# Side-chain replacements in a minibinder against a heterokaryon incompatibility protein

The target was a heterokaryon incompatibility domain-containing protein from leotiomyceta.

Target sequence, possibly a single domain: MRLLNAHTMQLEEILDVEHAPAYAILSHTWGEKEVTFQSLHDEKNKSTSGYRKIESFCLQAIRDDFDYAWVDTCCIDKKDPTELSEAINSMFRWYQMSSVCYVYLSDVEVDERGPQTYYFL

Starting binder sequence: MSEKEELYIRLPDGEGLRIRVEPDPDGGVMIIIAKEKAMPFTPLSEEDLEVIEDLLEKLERTKDKDRPVVRRLKEILREVLEEERERRR

Structure prediction before any mutation:
Amino acid sequence: MRLLNAHTMQLEEILDVEHAPAYAILSHTWGEKEVTFQSLHDEKNKSTSGYRKIESFCLQAIRDDFDYAWVDTCCIDKKDPTELSEAINSMFRWYQMSSVCYVYLSDVEVDERGPQTYYFL
Amino acid sequence: MSEKEELYIRLPDGEGLRIRVEPDPDGGVMIIIAKEKAMPFTPLSEEDLEVIEDLLEKLERTKDKDRPVVRRLKEILREVLEEERERRR
Repeated sequence: MRLLNAHTMQLEEILDVEHAPAYAILSHTWGEKEVTFQSLHDEKNKSTSGYRKIESFCLQAIRDDFDYAWVDTCCIDKKDPTELSEAINSMFRWYQMSSVCYVYLSDVEVDERGPQTYYFL
Repeated sequence: MSEKEELYIRLPDGEGLRIRVEPDPDGGVMIIIAKEKAMPFTPLSEEDLEVIEDLLEKLERTKDKDRPVVRRLKEILREVLEEERERRR
């Protein structure tokens, strides 16, 4: 499996999944302008909103005491059908086995009363 | 200003989830789901049930409803609501 080092934003290959470091999961909407496995280190992407979202997530993971993250946009080589299929199946397993999962939904409305009054909690 | 408290959900296998929802600076929301290994029993309030029902409805209508993590979260929330309804009969 492949993890993102939250401190360096470098991808690291984990060959022994049973001894993988603890990690946080970010589930993010897949889109045409997302930061991908191929584009993560392209300097043009570092000013994009997609890159900043991953960067912000890494900071949140560090605040929650995780050194590693898995991100469904850049930790999967979506051009590899076998890897893509394994990642989709792993999301279910990783949810059941992971310590924290962050799910971003862009089209769910924010409570107009203010950030601290967001009703979902 | 008061912060929203976390929602605590006990799974059928005895493990727990801590769920909070935060508005995201880029619009939308971030749902944070953490696994709790040692969870004391915490009864669900009426407010908790209303939050769960509202969240479930939004997860059913989002454009992302077919993402694996969203589908699993919906299953969990449905199971929690069903268990609470049975207990309250």

All structures and outcomes here are computational predictions, not laboratory measurements.

## Design 1: D24Y/I33T/D64Q

Relative to the starting binder, which served as the baseline, D24Y/I33T/D64Q was predicted to impair binding. In the binder's second strand, Y24 still touched target K53 but could not keep the aspartate's salt bridge, and binder D26 lost its bridge to that lysine too. In the third strand, T33 traded a hydrophobic contact with target Y95 for a hydrogen bond to the target's C101 backbone. Loop residue Q64 preserved a hydrogen bond to target T29. Lost charge pairing or lost packing may have been responsible.

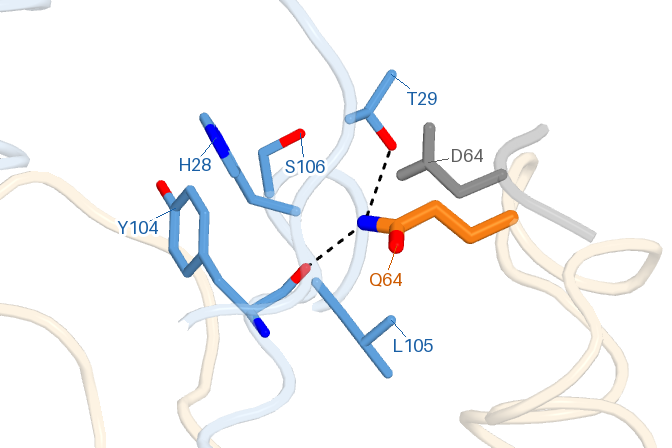
D64Q near target T29 and L105, with the old side chain in gray, the new one in orange and target residues in blue. Throughout, dashed lines are the polar contacts of just the one model drawn; the text counts only contacts that most of the models share.

## Design 2: I9V/L55A

Predicted binding was essentially unchanged by I9V/L55A, and the baseline stood. Position 9, in the binder's first strand, had no stable contact with the target in either form. Shortening L55 in the first helix removed its contact with target F120, leaving only a glancing approach to L121. Binder K58 also reached target L121, perhaps compensating.

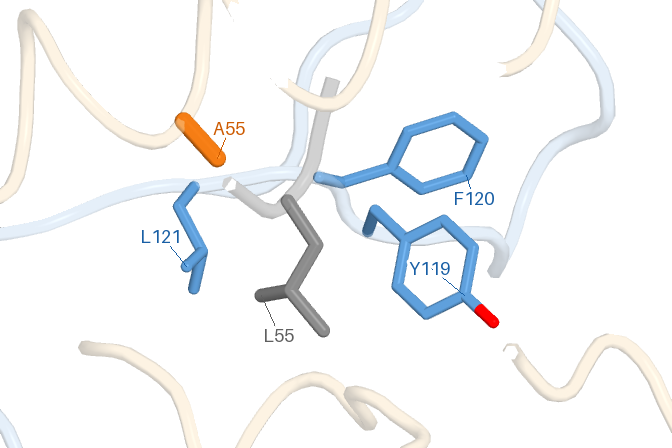
L55A beside target Y119, F120 and L121.

## Design 3: I31V/V51P

The I31V/V51P design was about as likely to bind as the baseline, by the model, and was set aside. Binder position 31, in the third strand, paired with target V103 through the backbone, which valine could do as readily as isoleucine. In the first helix, P51 lay against target Y118, whereas valine had met F120 and L121. One nonpolar contact apparently substituted for the others.

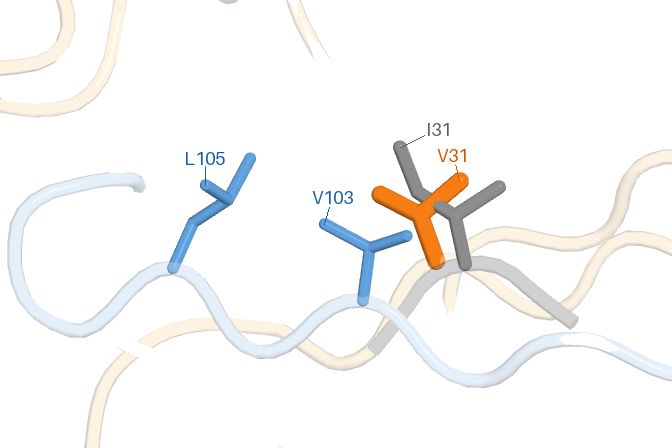
I31V with target V103 and L105.

## Design 4: D26I/M30L/K58I

D26I/M30L/K58I left the expected affinity much the same and was not adopted. Binder loop residue I26 stayed against target K53 without the salt bridge. In the third strand, L30 kept target Y102 and Y104 and gained F57, but lost L26 and V103. In the first helix, I58 extended the lysine's contact with target V108 to Y118 and F120. These gains and losses may have cancelled.

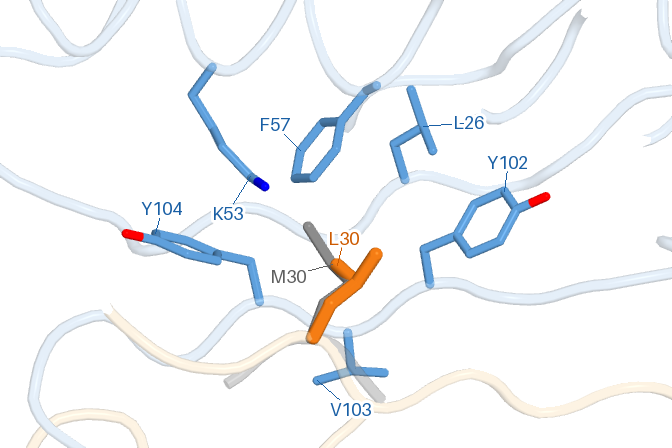
M30L among target L26, F57, Y102 and Y104.

## Design 5: L55V/R67K

With L55V/R67K, no clear change in binding was predicted, so the baseline remained. Binder loop residue R67 had hydrogen-bonded to target S27, T29 and Y104. Lysine, with fewer hydrogen-bond donors, instead engaged the backbone of target H28 and formed a salt bridge with D72. Binder V55 lost target F120. The binder also shifted on the target, and its K58 paired with target D111, so new charge pairs may have offset the losses.

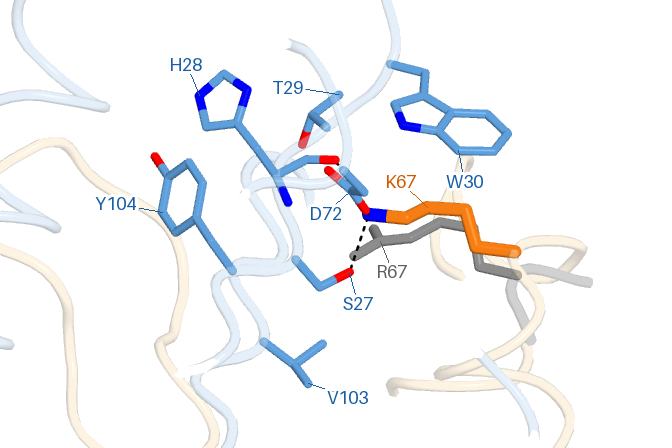
R67K near target S27, H28, T29 and D72.

## Design 6: D24S/M30F

The pair D24S/M30F was predicted to improve binding and became the baseline. Like methionine, binder F30 touched target strand residues L26, Y102 and Y104; it gave up V103 but reached the helix residues S56 and F57. A broad, rigid ring plausibly filled this aromatic-lined space between helix and sheet more fully. Binder S24 remained against target Y104, although neither it nor D26 now formed a salt bridge with target K53. This comparison alone could not divide the credit between the replacements.

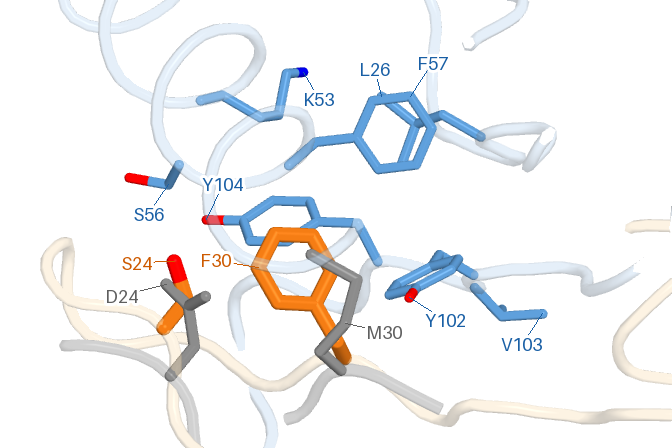
M30F and D24S with target L26, K53, S56, F57, Y102 and Y104.

## Design 7: F30L/A34R/F41Y

Affinity was expected to fall with F30L/A34R/F41Y, which was discarded. Binder L30 retained target Y102 and Y104 but no longer reached L26, S56 or F57. Farther along the third strand, R34 kept the alanine's contact with target V100 and added a salt bridge to target D64. Binder loop position 41 made no lasting contact before or after. The smaller side chain at position 30 was the likeliest cause, though it was not tested alone.

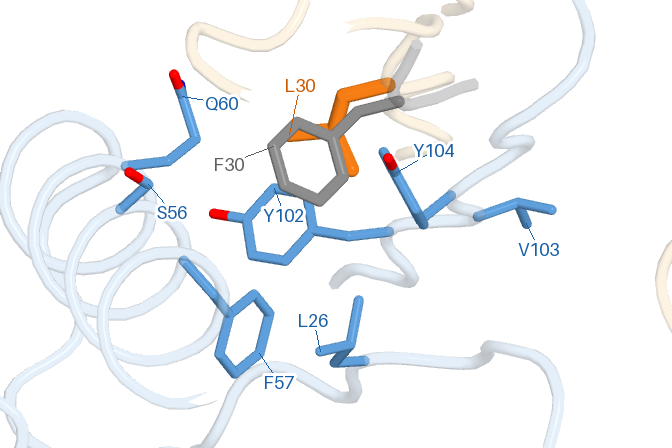
F30L amid target L26, S56, F57, Y102 and Y104.

## Design 8: P23R/K58I

P23R/K58I was expected to enhance affinity, and both replacements were carried forward. In the binder's second strand, R23 rested against target V110, which proline had only grazed. Binder I58 again added target Y118 and F120 to its contact with V108, a nonpolar patch well suited to isoleucine. Binder E22 also gained target Q60, and binder R61 gained F120. Because K58I had brought no net benefit in design 4, the improvement may have depended on R23 or on the surrounding sequence.

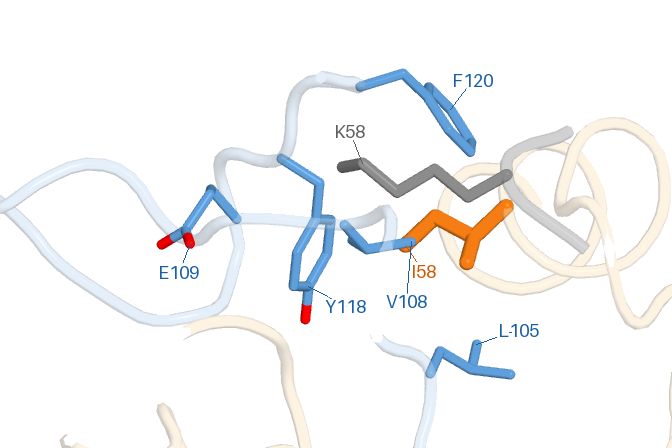
K58I beside target V108, Y118 and F120.

## Design 9: V29E/D54H

By the model, V29E/D54H made the design less likely to bind, and it was dropped. In the binder's third strand, E29 kept its backbone pairing with target L105 and its contacts with V108 and E109, and added V110. This put a carboxylate beside valines and another acid, probably an unfavorable setting. In the first helix, H54 gained target Y118, but binder I58 lost that residue and F30 lost target L26. Either replacement could have contributed.

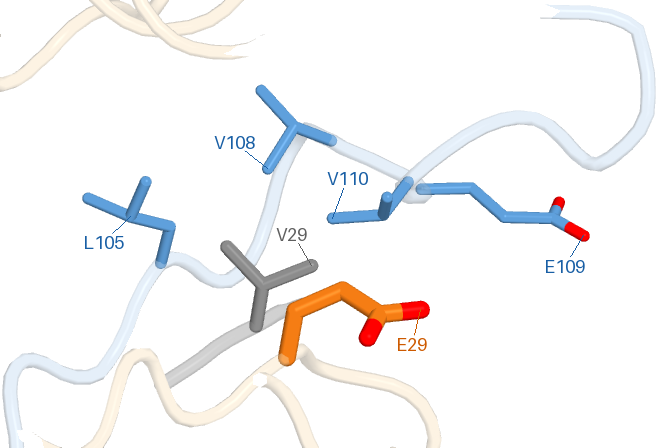
V29E with target L105, V108, E109 and V110.

## Design 10: D26N/K63Q

The loop replacements D26N/K63Q had little effect on predicted binding and were not kept. In this baseline, binder D26 formed a salt bridge with target R52; asparagine preserved the contact without the charge pairing. Binder Q63 retained the lysine's contacts with target D107 and added a hydrogen bond to S106. The bridge was evidently either dispensable or compensated.

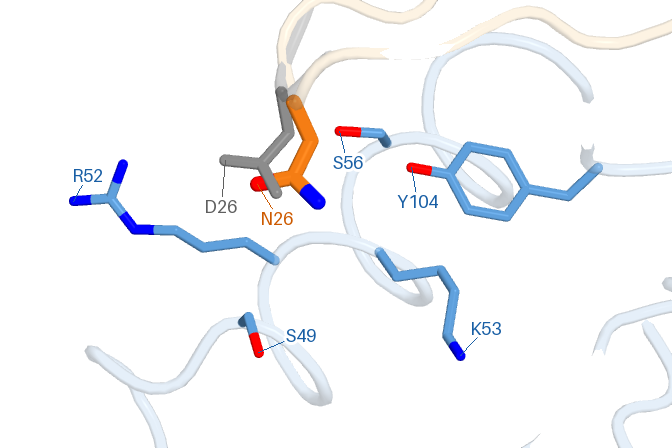
D26N near target R52, K53 and S56.

## Design 11: E22A/R23M

Expected affinity held steady with E22A/R23M, leaving the baseline in place. In the binder's second strand, A22 scarcely reached target Q60, against which glutamate had rested. Binder M23 kept target V110 and added E112. Position 23 therefore seemed not to require a positive charge, since another long side chain made a similar contact.

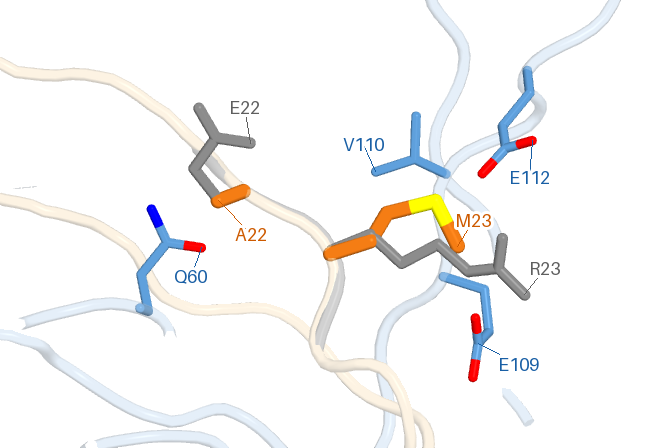
R23M and E22A with target Q60, V110 and E112.

## Design 12: F30Q/I32L

F30Q/I32L was predicted to impair binding severely and was rejected. Binder Q30 only brushed target F57, Y102 and V103, where phenylalanine had been closely surrounded. On the same strand, L32 kept target Y102 but exchanged Q60 for V100. The binder shifted, and its G27 lost a backbone hydrogen bond to target Y104. A polar amide was probably a poor substitute for the ring in this largely hydrophobic pocket, although L32 may have shared the blame.

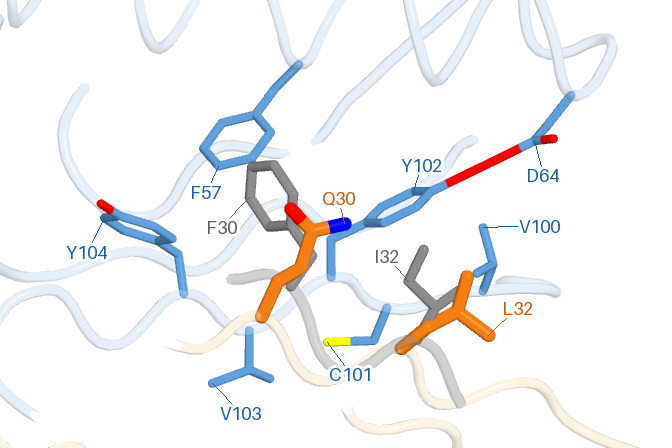
F30Q and I32L among target F57, V100, Y102 and Y104.

## Design 13: P25D/I32A/A34E

The model rated P25D/I32A/A34E more likely to bind, making it the new baseline. Binder loop residue P25 had hardly met target S56, whereas D25 formed a salt bridge with R63 on the target helix. The smaller binder A32 kept target Y102 and released Q60, while E34 stayed against target V100. Binder D26 also gained hydrogen bonds to target S56 and Y104. Better anchoring of the loop was a plausible explanation, but no replacement was isolated.

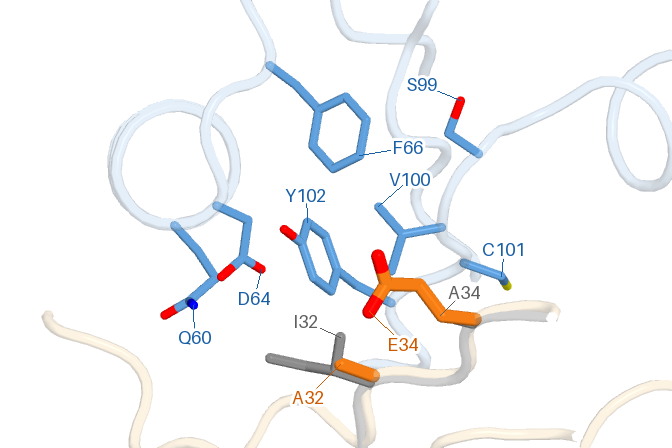
I32A and A34E beside target Q60, V100 and Y102.

## Design 14: E5Y/I33V

Neither a gain nor a loss of affinity was expected from E5Y/I33V, and the baseline was retained. Binder loop residue Y5 reached target V110 and Q116, where glutamate had made no persistent contact. Binder V33 maintained the backbone pairing with target C101. The added contacts did not explain why the outcome stayed level.

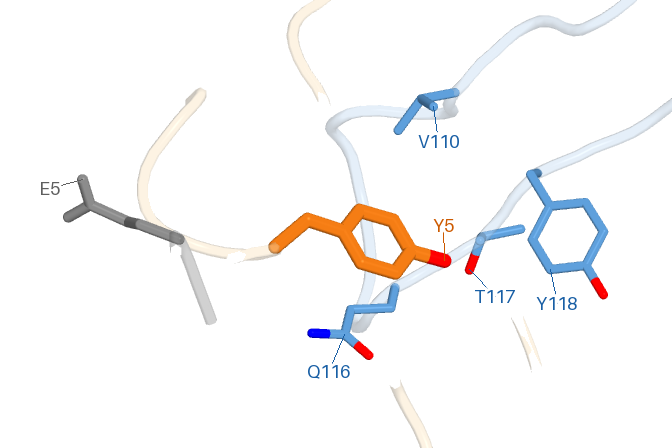
E5Y near target V110 and Q116.

## Design 15: F30I/D54A

A large reduction in affinity was expected for F30I/D54A, so it was not carried forward. Binder F30 had touched target L26, S56, F57, Q60, Y102 and Y104, of which isoleucine kept only Y102. Binder A54 settled against target Y118, which aspartate had merely skimmed. Hydrophobicity alone seemed insufficient at position 30: the shorter, β-branched isoleucine apparently could not span the gap to the target helix.

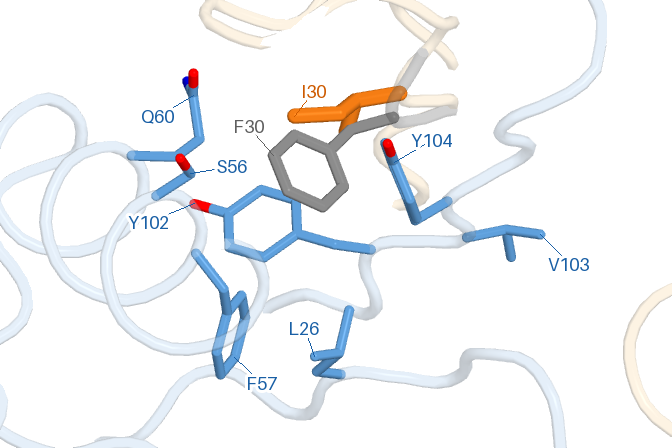
F30I among target L26, S56, F57, Q60, Y102 and Y104.

## Design 16: D26I/M39R

D26I/M39R was predicted to bind about as well as the baseline and did not displace it. Binder I26 lost the aspartate's hydrogen bonds to target S56 and Y104 but lay along R52, K53 and S56. Binder loop position 39 had no consistent target contact with either side chain. Binder D25 lost its salt bridge to target R63 while S24 gained a hydrogen bond to target S56, suggesting that this region had alternative ways to engage the helix.

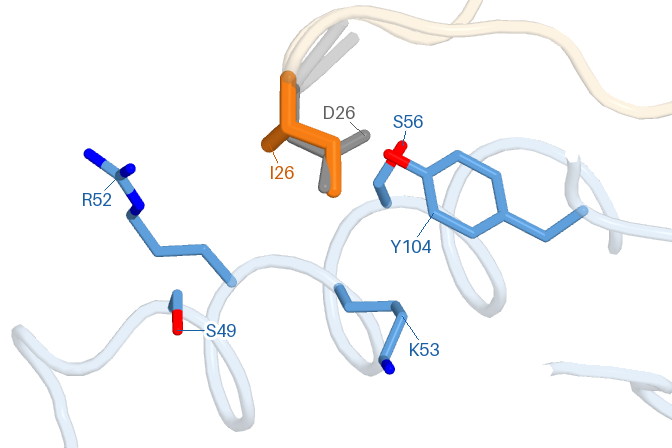
D26I beside target R52, K53, S56 and Y104.

## Design 17: F30I/E47F

The F30I/E47F design was far less likely to bind, by the model, and was discarded. Binder I30 again touched only target Y102, and binder E22 and D26 lost their contacts with target Q60 and R52, respectively. In the first helix, F47 made a new contact with target Q116, but an aromatic ring there evidently could not make up for the one removed from the pocket.

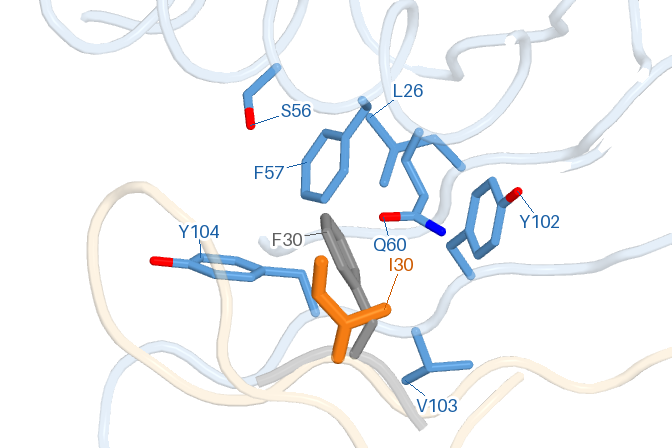
F30I with target F57, Q60, Y102 and Y104.

## Design 18: E22M/D26I

Modelled affinity stayed about level with E22M/D26I, and neither replacement was kept. Binder M22 preserved the contact with target Q60 and added Y102. Binder I26 rested against target R52, K53, S56 and Y104 without the former hydrogen bonds. As in design 16, nonpolar contact seemed able to stand in for polar bonding in this loop.

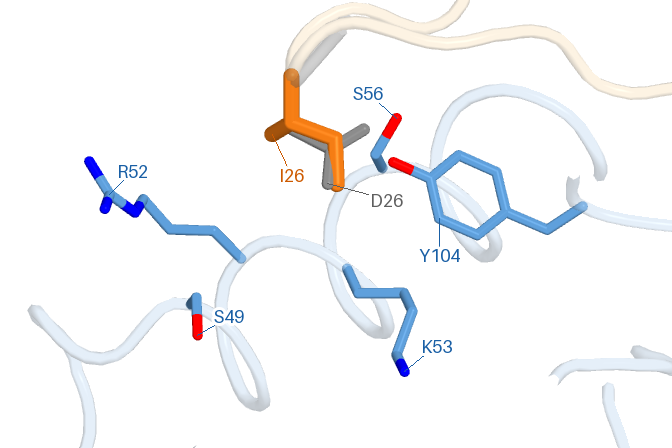
D26I near target R52, K53, S56 and Y104.

## Design 19: F30I/I33V

F30I/I33V was predicted to impair binding greatly, and the baseline stood. Binder I30 once more retained only target Y102, while V33 kept its backbone pairing with target C101. I33V had been tolerated in design 14, whereas every design containing F30I had suffered a large predicted loss, each with a different partner. Together these results pointed strongly to the replacement of phenylalanine as the cause.

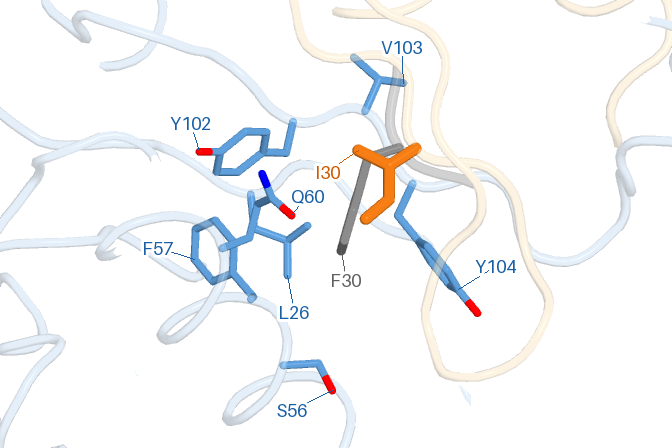
F30I amid target L26, S56, F57 and Y102.

## The final design: P23R/D24S/P25D/M30F/I32A/A34E/K58I

Design 13, which also carried the replacements from designs 6 and 8, was the best overall. It was predicted to bind far better than the starting binder, and its interface was modelled with confidence.

Final binder sequence: MSEKEELYIRLPDGEGLRIRVERSDDGGVFIAIEKEKAMPFTPLSEEDLEVIEDLLEILERTKDKDRPVVRRLKEILREVLEEERERRR

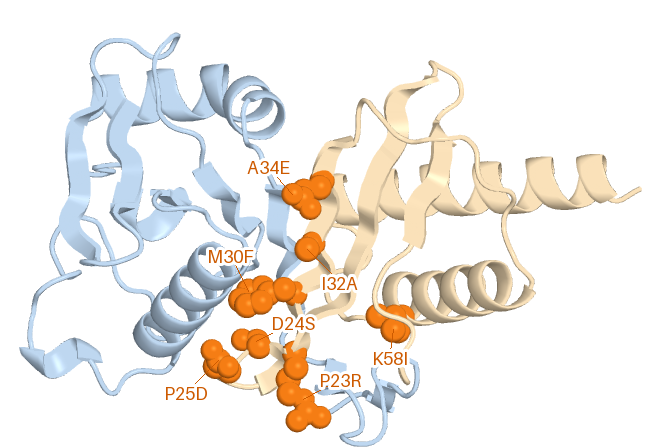
The final complex, with the target in pale blue, the binder in pale orange and side chains that differ from the start as orange spheres.

## What the target wants from a binder

The predictions favored a binder strand running along the target's sheet, with binder positions 29, 31 and 33 pairing through the backbone with target L105, V103 and C101. Isoleucine or valine served at 31 and 33, and valine at 29. The clearest side-chain preference was for phenylalanine at binder position 30, reaching from target L26, Y102 and Y104 to the helix at S56, F57 and Q60.

Other preferences rested on combined replacements and were less certain. They included isoleucine at binder position 58 against target V108, Y118 and F120, a long side chain at 23 beside target V110, and aspartate at 25 near target R63, together with binder A32 and E34. Binder position 26 accepted acidic, neutral polar and hydrophobic residues, and individual salt bridges often appeared replaceable.

Above all, the predictions argued against exchanging binder F30 for isoleucine or glutamine, and less strongly against leucine. Designs with glutamate at binder position 29 or threonine at 33 also fared worse, though neither was tested alone. Extra aromatic contacts from binder positions 5 and 47 brought no evident predicted benefit.